The binder covers a mostly helical surface on a methylated-DNA--protein-cysteine methyltransferase from Pezizomycotina. This surface includes several arginines, a tyrosine near the N-terminus, and a stretch of small residues running from a loop into a helix. All structures and binding outcomes described here are computed, and none is measured.

Target sequence: MAVTQYQERVYGLLRQIPSGKISSYAALSKALDSSPRAVGGALRRNPFAPEVPCHRIICADGAIGGFLGEAQDAPSGINQKKKLDLLRGEGVLFDDKGYLIDKERWWFDFKP

Starting binder, a 66-residue minibinder: MTIEEIREEMYRIVERMIREGKDFEQTMKPIDRLLAGLPDKIEDQLWDEFYDMFEKLLPEIEAEQN

In the starting model, the binder's second helix lies against target Thr4, Tyr6 and Arg9. Its third helix runs along target Arg37, Ala38, Gly41, Ala42, Arg44 and Arg45, and also reaches Gln7.

## Trial 1: D48E

D48E lengthens an acidic side chain in the binder's third helix, where Asp48 forms a salt bridge with target Arg44. The predicted effect on binding is neutral, and the starting design remains the running best. Glu48 pairs with Arg44 and Arg45 and hydrogen-bonds to the Arg45 backbone, but binder Asp40 stops packing against target Arg37, and binder Tyr51 against target Gln7. Either acid appears to suit this positive patch.

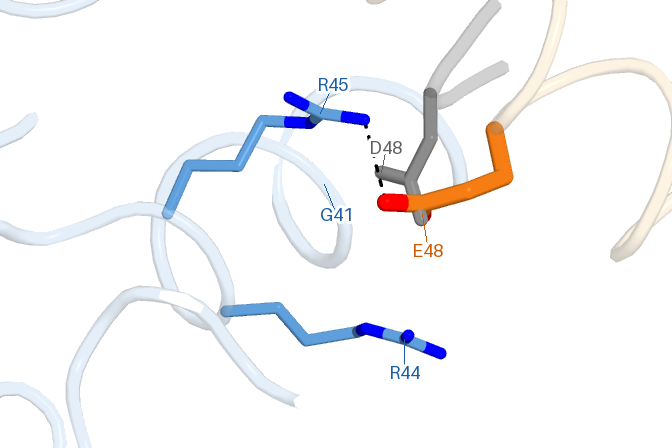
D48E beside target Arg44 and Arg45, with the old side chain in gray, the new one in orange and target residues in blue. These views use one predicted model apiece and draw its polar contacts as dashes; the text follows the consensus of the predictions, so the two can differ.

## Trial 2: E25L

Binder Glu25, in the second helix, rests against target Tyr6 and forms a salt bridge with Arg9. With the hydrophobic replacement E25L, the predicted strength of binding persists, and the running best stands. Leu25 gives up those contacts for target Ser34, and binder Met28 also shifts from Tyr6 to Ser34. The salt bridge to Arg9 therefore seems dispensable.

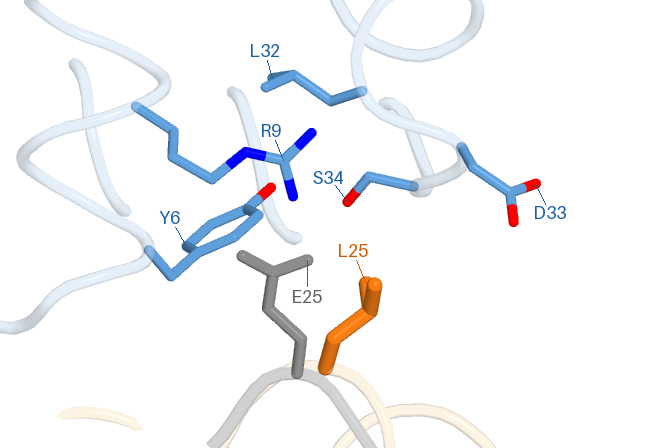
E25L with target Tyr6, Arg9 and Ser34.

## Trial 3: Y51D

Y51D puts a short acid in the third helix in place of Tyr51, which packs against target Gln7, Gly41 and Arg45 and hydrogen-bonds to the backbone of Ala38 and Ala42. The target is expected to find this variant a looser partner, so it is set aside. No reliable bound arrangement emerges. Although a negative charge might seem suited to Arg45, aspartate probably cannot replace the ring's packing or reach the target backbone.

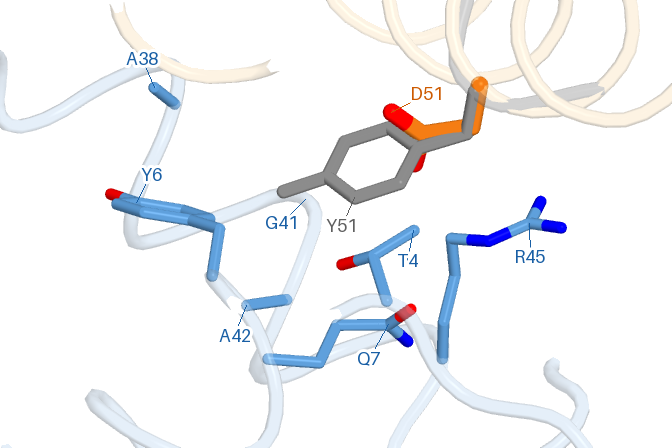
Y51D laid onto the earlier design's pose, with target Gln7, Ala38, Gly41, Ala42 and Arg45.

## Trial 4: M28V

Binder Met28 extends from the second helix to touch target Tyr6, and M28V makes it shorter and branched. The modelled interaction is strengthened, and this variant becomes the running best. Val28 sits against target Ala38. A compact, nonpolar side chain plausibly fits against alanine's methyl group with less flexibility to lose than methionine.

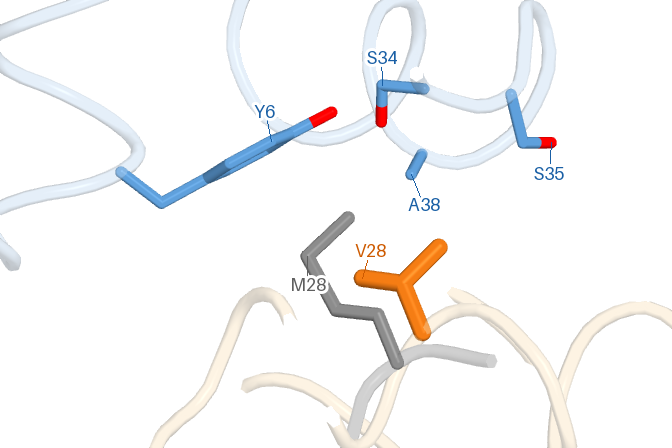
M28V with target Tyr6, Ser34, Ser35 and Ala38.

## Trial 5: W47N

W47N swaps a large aromatic residue for a small polar one in the third helix, where Trp47 covers target Arg37 and Ala38. It is predicted to reduce affinity and is not kept. Asn47 touches Arg37 and hydrogen-bonds to its backbone, but leaves Ala38. Binder Asp40 and Asp44 lose their salt bridges to Arg37, which instead meets binder Asp32 and Leu35. The lost nonpolar cover and the rearranged charge pairs may both contribute.

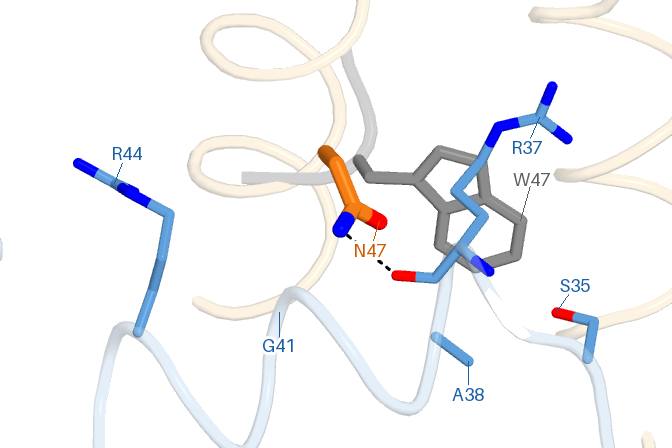
W47N with target Arg37 and Ala38.

## Trial 6: F24V

F24V removes the ring of binder Phe24, which lies against target Tyr6 from the second helix. Predicted binding comes out weaker than for the running best, and Phe24 stays. Val24 still touches Tyr6 and also reaches Thr4. However, binder Tyr51 loses its contact with target Gln7 and its hydrogen bond to Ala42, and binder Glu43 loses its salt bridge to Arg37. The phenyl ring may help seat the wider interface.

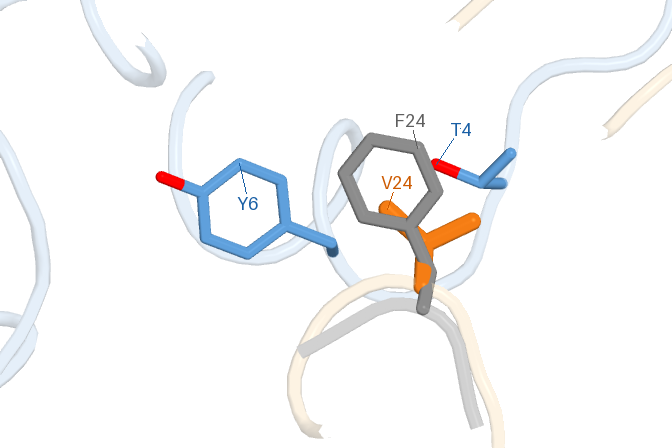
F24V with target Thr4 and Tyr6.

## Trial 7: Y51Q

Y51Q offers a neutral amide in place of binder Tyr51, which lies across target Gln7, Gly41, Ala42 and Arg45 and bonds to the backbone of Ala38 and Ala42. The computed call on binding is strongly unfavorable, and the mutation is dropped. The variant cannot be placed on the target with confidence. Glutamine can form hydrogen bonds, so the missing ingredient is probably tyrosine's reach and flat, rigid ring.

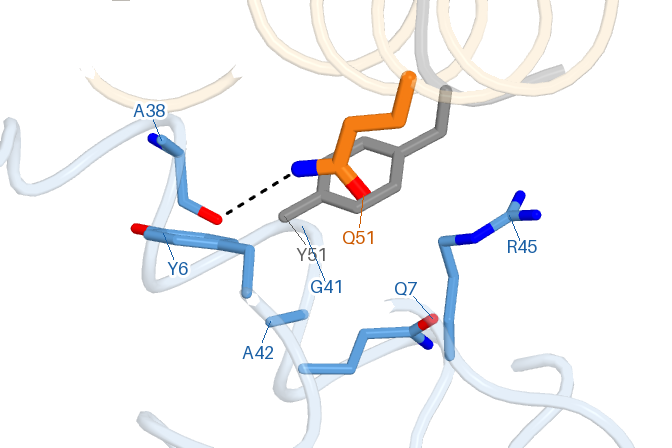
Y51Q with target Gln7, Ala38, Gly41, Ala42 and Arg45.

## Trial 8: D44Q

Binder Asp44, in the third helix, forms salt bridges with target Arg37 and Arg44, and D44Q removes its charge. Predicted binding strength holds about steady, leaving the running best unchanged. Gln44 keeps only the packing against Arg44. Neighboring binder acids may already provide enough countercharge for these arginines.

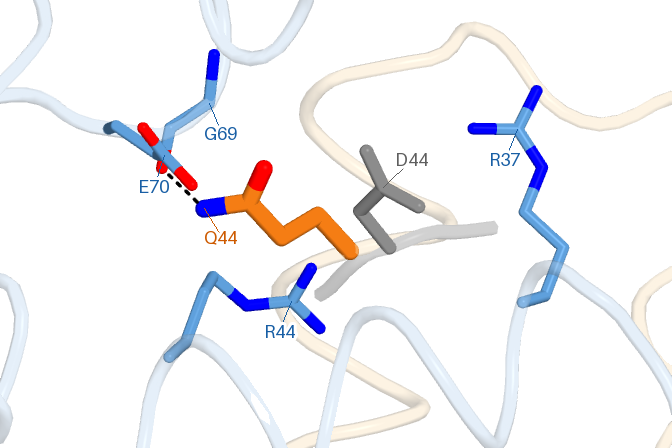
D44Q with target Arg37 and Arg44.

## Trial 9: V28E

V28E introduces a charge where binder Val28 meets target Ala38. The prediction makes this variant a far looser partner for the target, and Val28 is retained. With no dependable pose, the new contacts are unknown. A likely cost is stripping water from a carboxylate beside a methyl group that offers nothing in return.

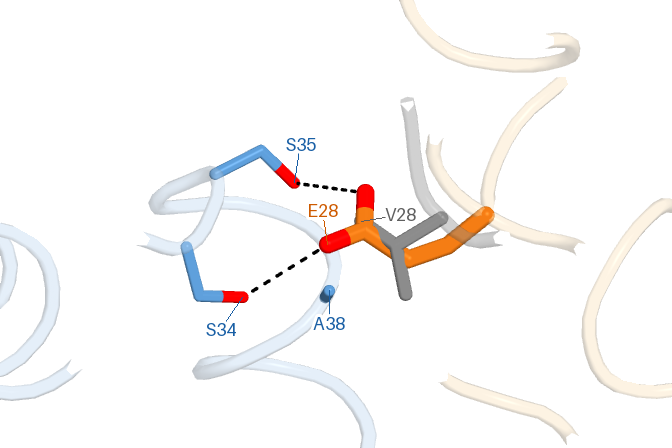
V28E with target Ser34, Ser35 and Ala38.

## Trial 10: E25H

E25H places an imidazole ring at binder position 25, where glutamate touches target Tyr6 and pairs with Arg9. The interaction is predicted to strengthen, and the design with His25 and Val28 becomes the running best. His25 stays against Tyr6 and trades the salt bridge for hydrogen bonds to the backbone of target Leu32 and Asp33. The ring may fit this helix-to-loop junction better than an acid does, though the contacts alone do not establish the cause.

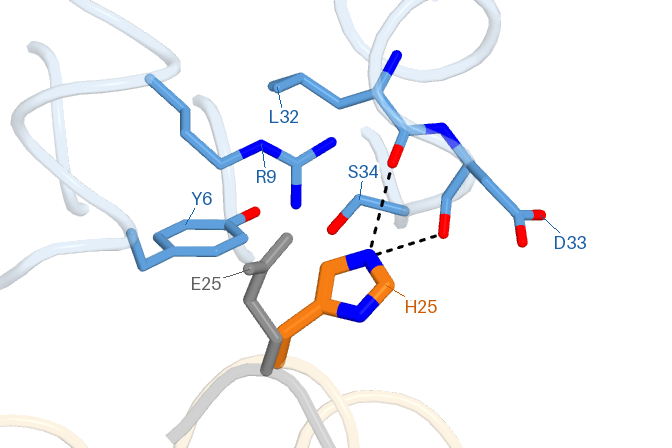
E25H with target Tyr6, Arg9, Leu32 and Asp33.

## Trial 11: E43Q

Binder Glu43, in the third helix, lies along target Arg37 and forms a salt bridge with it. E43Q, which keeps the shape without the charge, is computed to be affinity-neutral and is not carried forward. Gln43 maintains the packing and hydrogen-bonds to Arg37. That seems sufficient with binder Asp40 and Asp44 nearby.

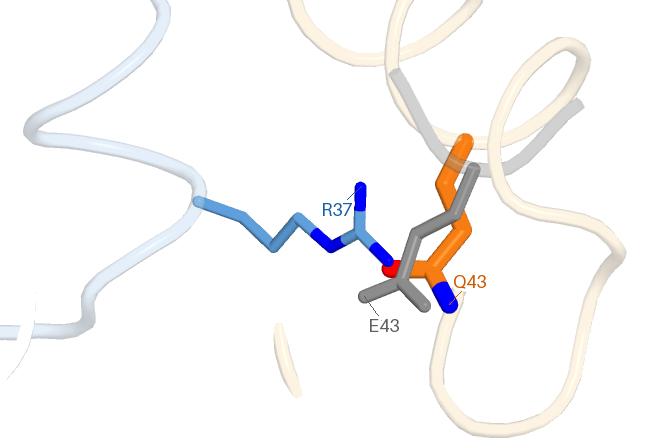
E43Q with target Arg37.

## Trial 12: Y51A

Y51A trims binder Tyr51 to a methyl group, removing the ring and hydroxyl that engage target Gln7, Ala38, Gly41, Ala42 and Arg45. Modelled binding comes out much weaker than for the running best, which stays in place. Again there is no convincing bound pose. Acid, amide and methyl replacements all lose ground, suggesting that tyrosine anchors the binder by filling the space over the target's small residues while bonding to their backbone.

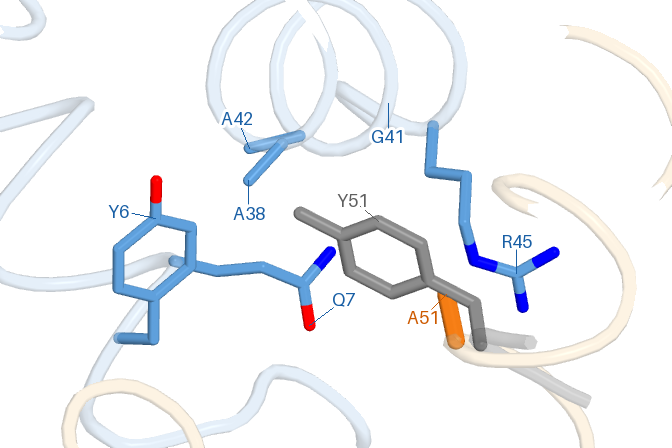
Y51A with target Gln7, Ala38, Gly41, Ala42 and Arg45.

## Trial 13: W47I

W47I replaces binder Trp47, which packs against target Arg37 and Ala38, with a smaller aliphatic residue. The predicted effect on binding is favorable, and Ile47 joins His25 and Val28 in the running best. Ile47 touches only Arg37, and binder Asp40 gains packing against the same arginine. Asparagine also gives up Ala38, with the opposite result, so the difference probably lies in isoleucine offering a nonpolar surface to the arginine's hydrocarbon stem without disrupting its salt bridges.

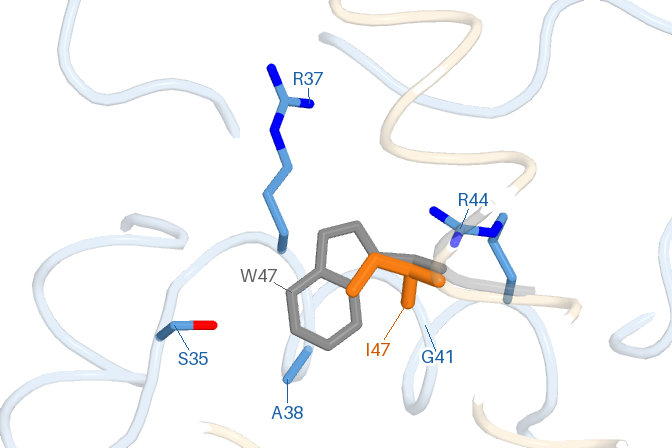
W47I with target Arg37 and Ala38.

## Trial 14: F24W

F24W enlarges the binder ring that rests against target Tyr6. Predicted binding strength falls sharply, and the mutation is discarded. No trustworthy complex is obtained, so crowding by the indole is only a possible explanation. Together with the valine result, this suggests a site sized for phenylalanine.

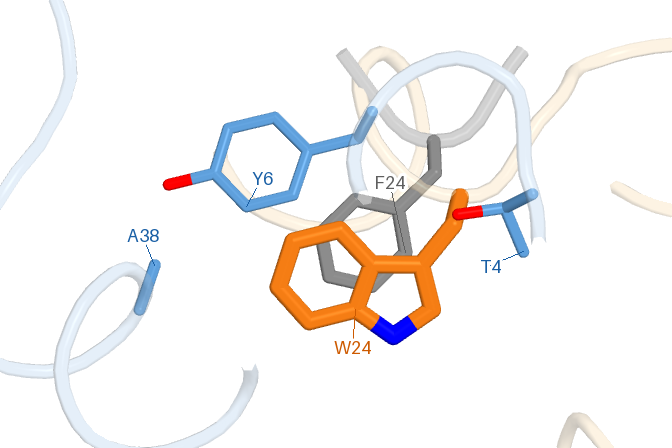
F24W with target Thr4, Tyr6 and Ala38.

## Trial 15: H25L

H25L removes the imidazole of binder His25, which touches target Tyr6 and bonds to the backbone of Leu32 and Asp33. The target is expected to find an essentially unchanged partner, and His25 stays. Leu25 packs against Tyr6 and Ser34. Binder Phe24, Tyr51 and Phe54 pick up target Val3, while binder Val28 leaves Tyr6 and binder Glu55 leaves Thr4.

New packing may offset the lost hydrogen bonds, which do not appear essential. Leucine also matches glutamate in trial 2, but in a different binder background, so these comparisons give no simple ranking of the three residues.

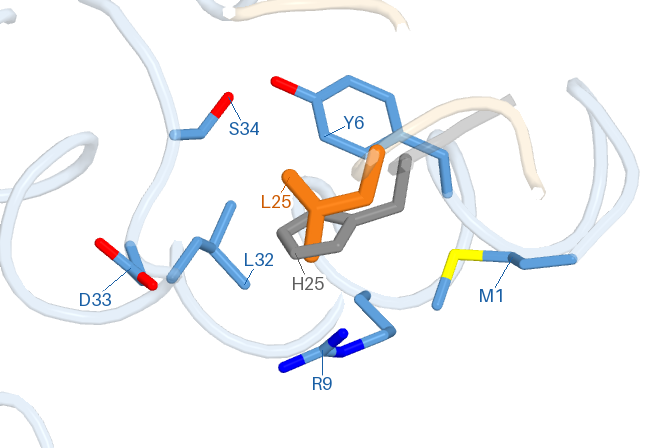
H25L with target Tyr6, Leu32, Asp33 and Ser34.

## Trial 16: D48R

D48R reverses the charge of binder Asp48, which now pairs with target Arg44 and Arg45. The modelled interaction is greatly weakened, and Asp48 is kept. The variant finds no well-defined position on the target. Since glutamate is tolerated here, repulsion from the target's arginines is the likeliest reason, perhaps compounded by the added bulk.

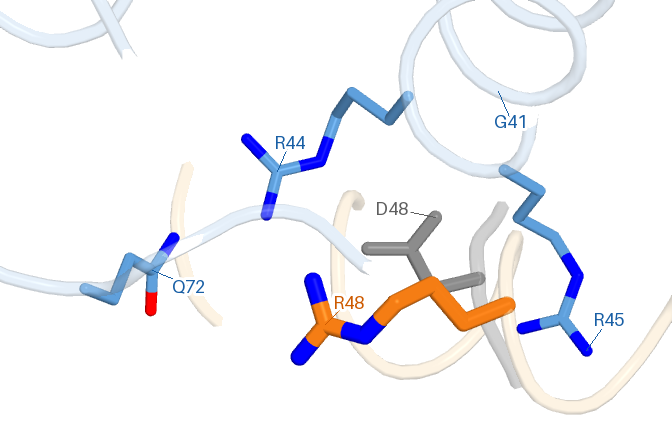
D48R with target Arg44 and Arg45.

## Trial 17: V28T

V28T exchanges a methyl group for a hydroxyl on binder Val28, which in the running best touches target Tyr6 and Ala38. It is predicted to cause a large loss of affinity and is not adopted. Thr28 still meets Ala38 but no longer Tyr6, a small shift that hardly explains the size of the drop. Because threonine and valine are so alike in shape, the likely cost is a polar group at a nonpolar contact, consistent with the glutamate result.

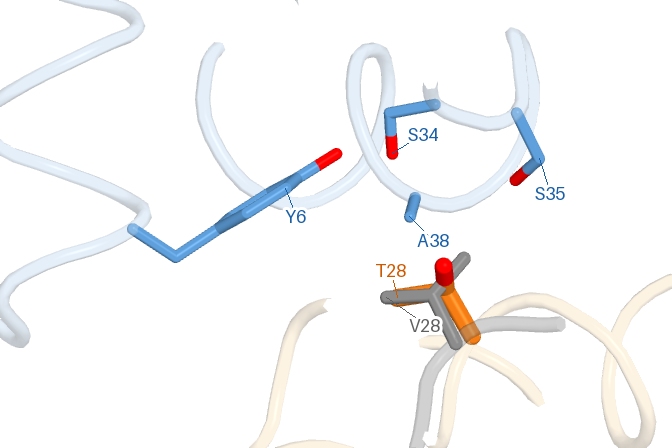
V28T with target Tyr6, Ser35 and Ala38.

## What this target wants

The best design overall carries E25H/M28V/W47I. It is predicted to bind far better than the starting design, and its modelled interface is confident.

Final binder: MTIEEIREEMYRIVERMIREGKDFHQTVKPIDRLLAGLPDKIEDQLIDEFYDMFEKLLPEIEAEQN

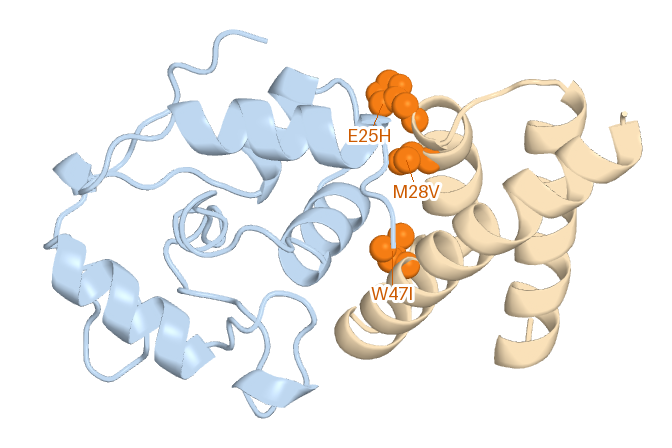
The whole final complex, with the target in pale blue, the binder in pale orange and the side chains that differ from the start as orange spheres.

The predictions favor tyrosine at binder position 51, lying over target Gly41 and Ala42 and bonding to the backbone of Ala38 and Ala42. Around this apparent anchor they favor well-fitted nonpolar side chains: Phe24 against target Tyr6, Val28 against Tyr6 and Ala38, and Ile47 along Arg37. Position 25 is more permissive, with histidine preferred to glutamate and leucine about as good as histidine in the final background.

Facing target Arg44 and Arg45, the models favor an acid of either length at binder position 48. Positions 43 and 44 each accept glutamine, although the two mutations are not tested together. Binder Asp32, Asp40, Asp52 and Glu55 also contact the target, but no trial tests their importance.

The predictions argue against replacing Tyr51 with a smaller, nonaromatic residue, shrinking or enlarging Phe24, putting polar side chains at positions 28 or 47, and placing a positive charge at position 48.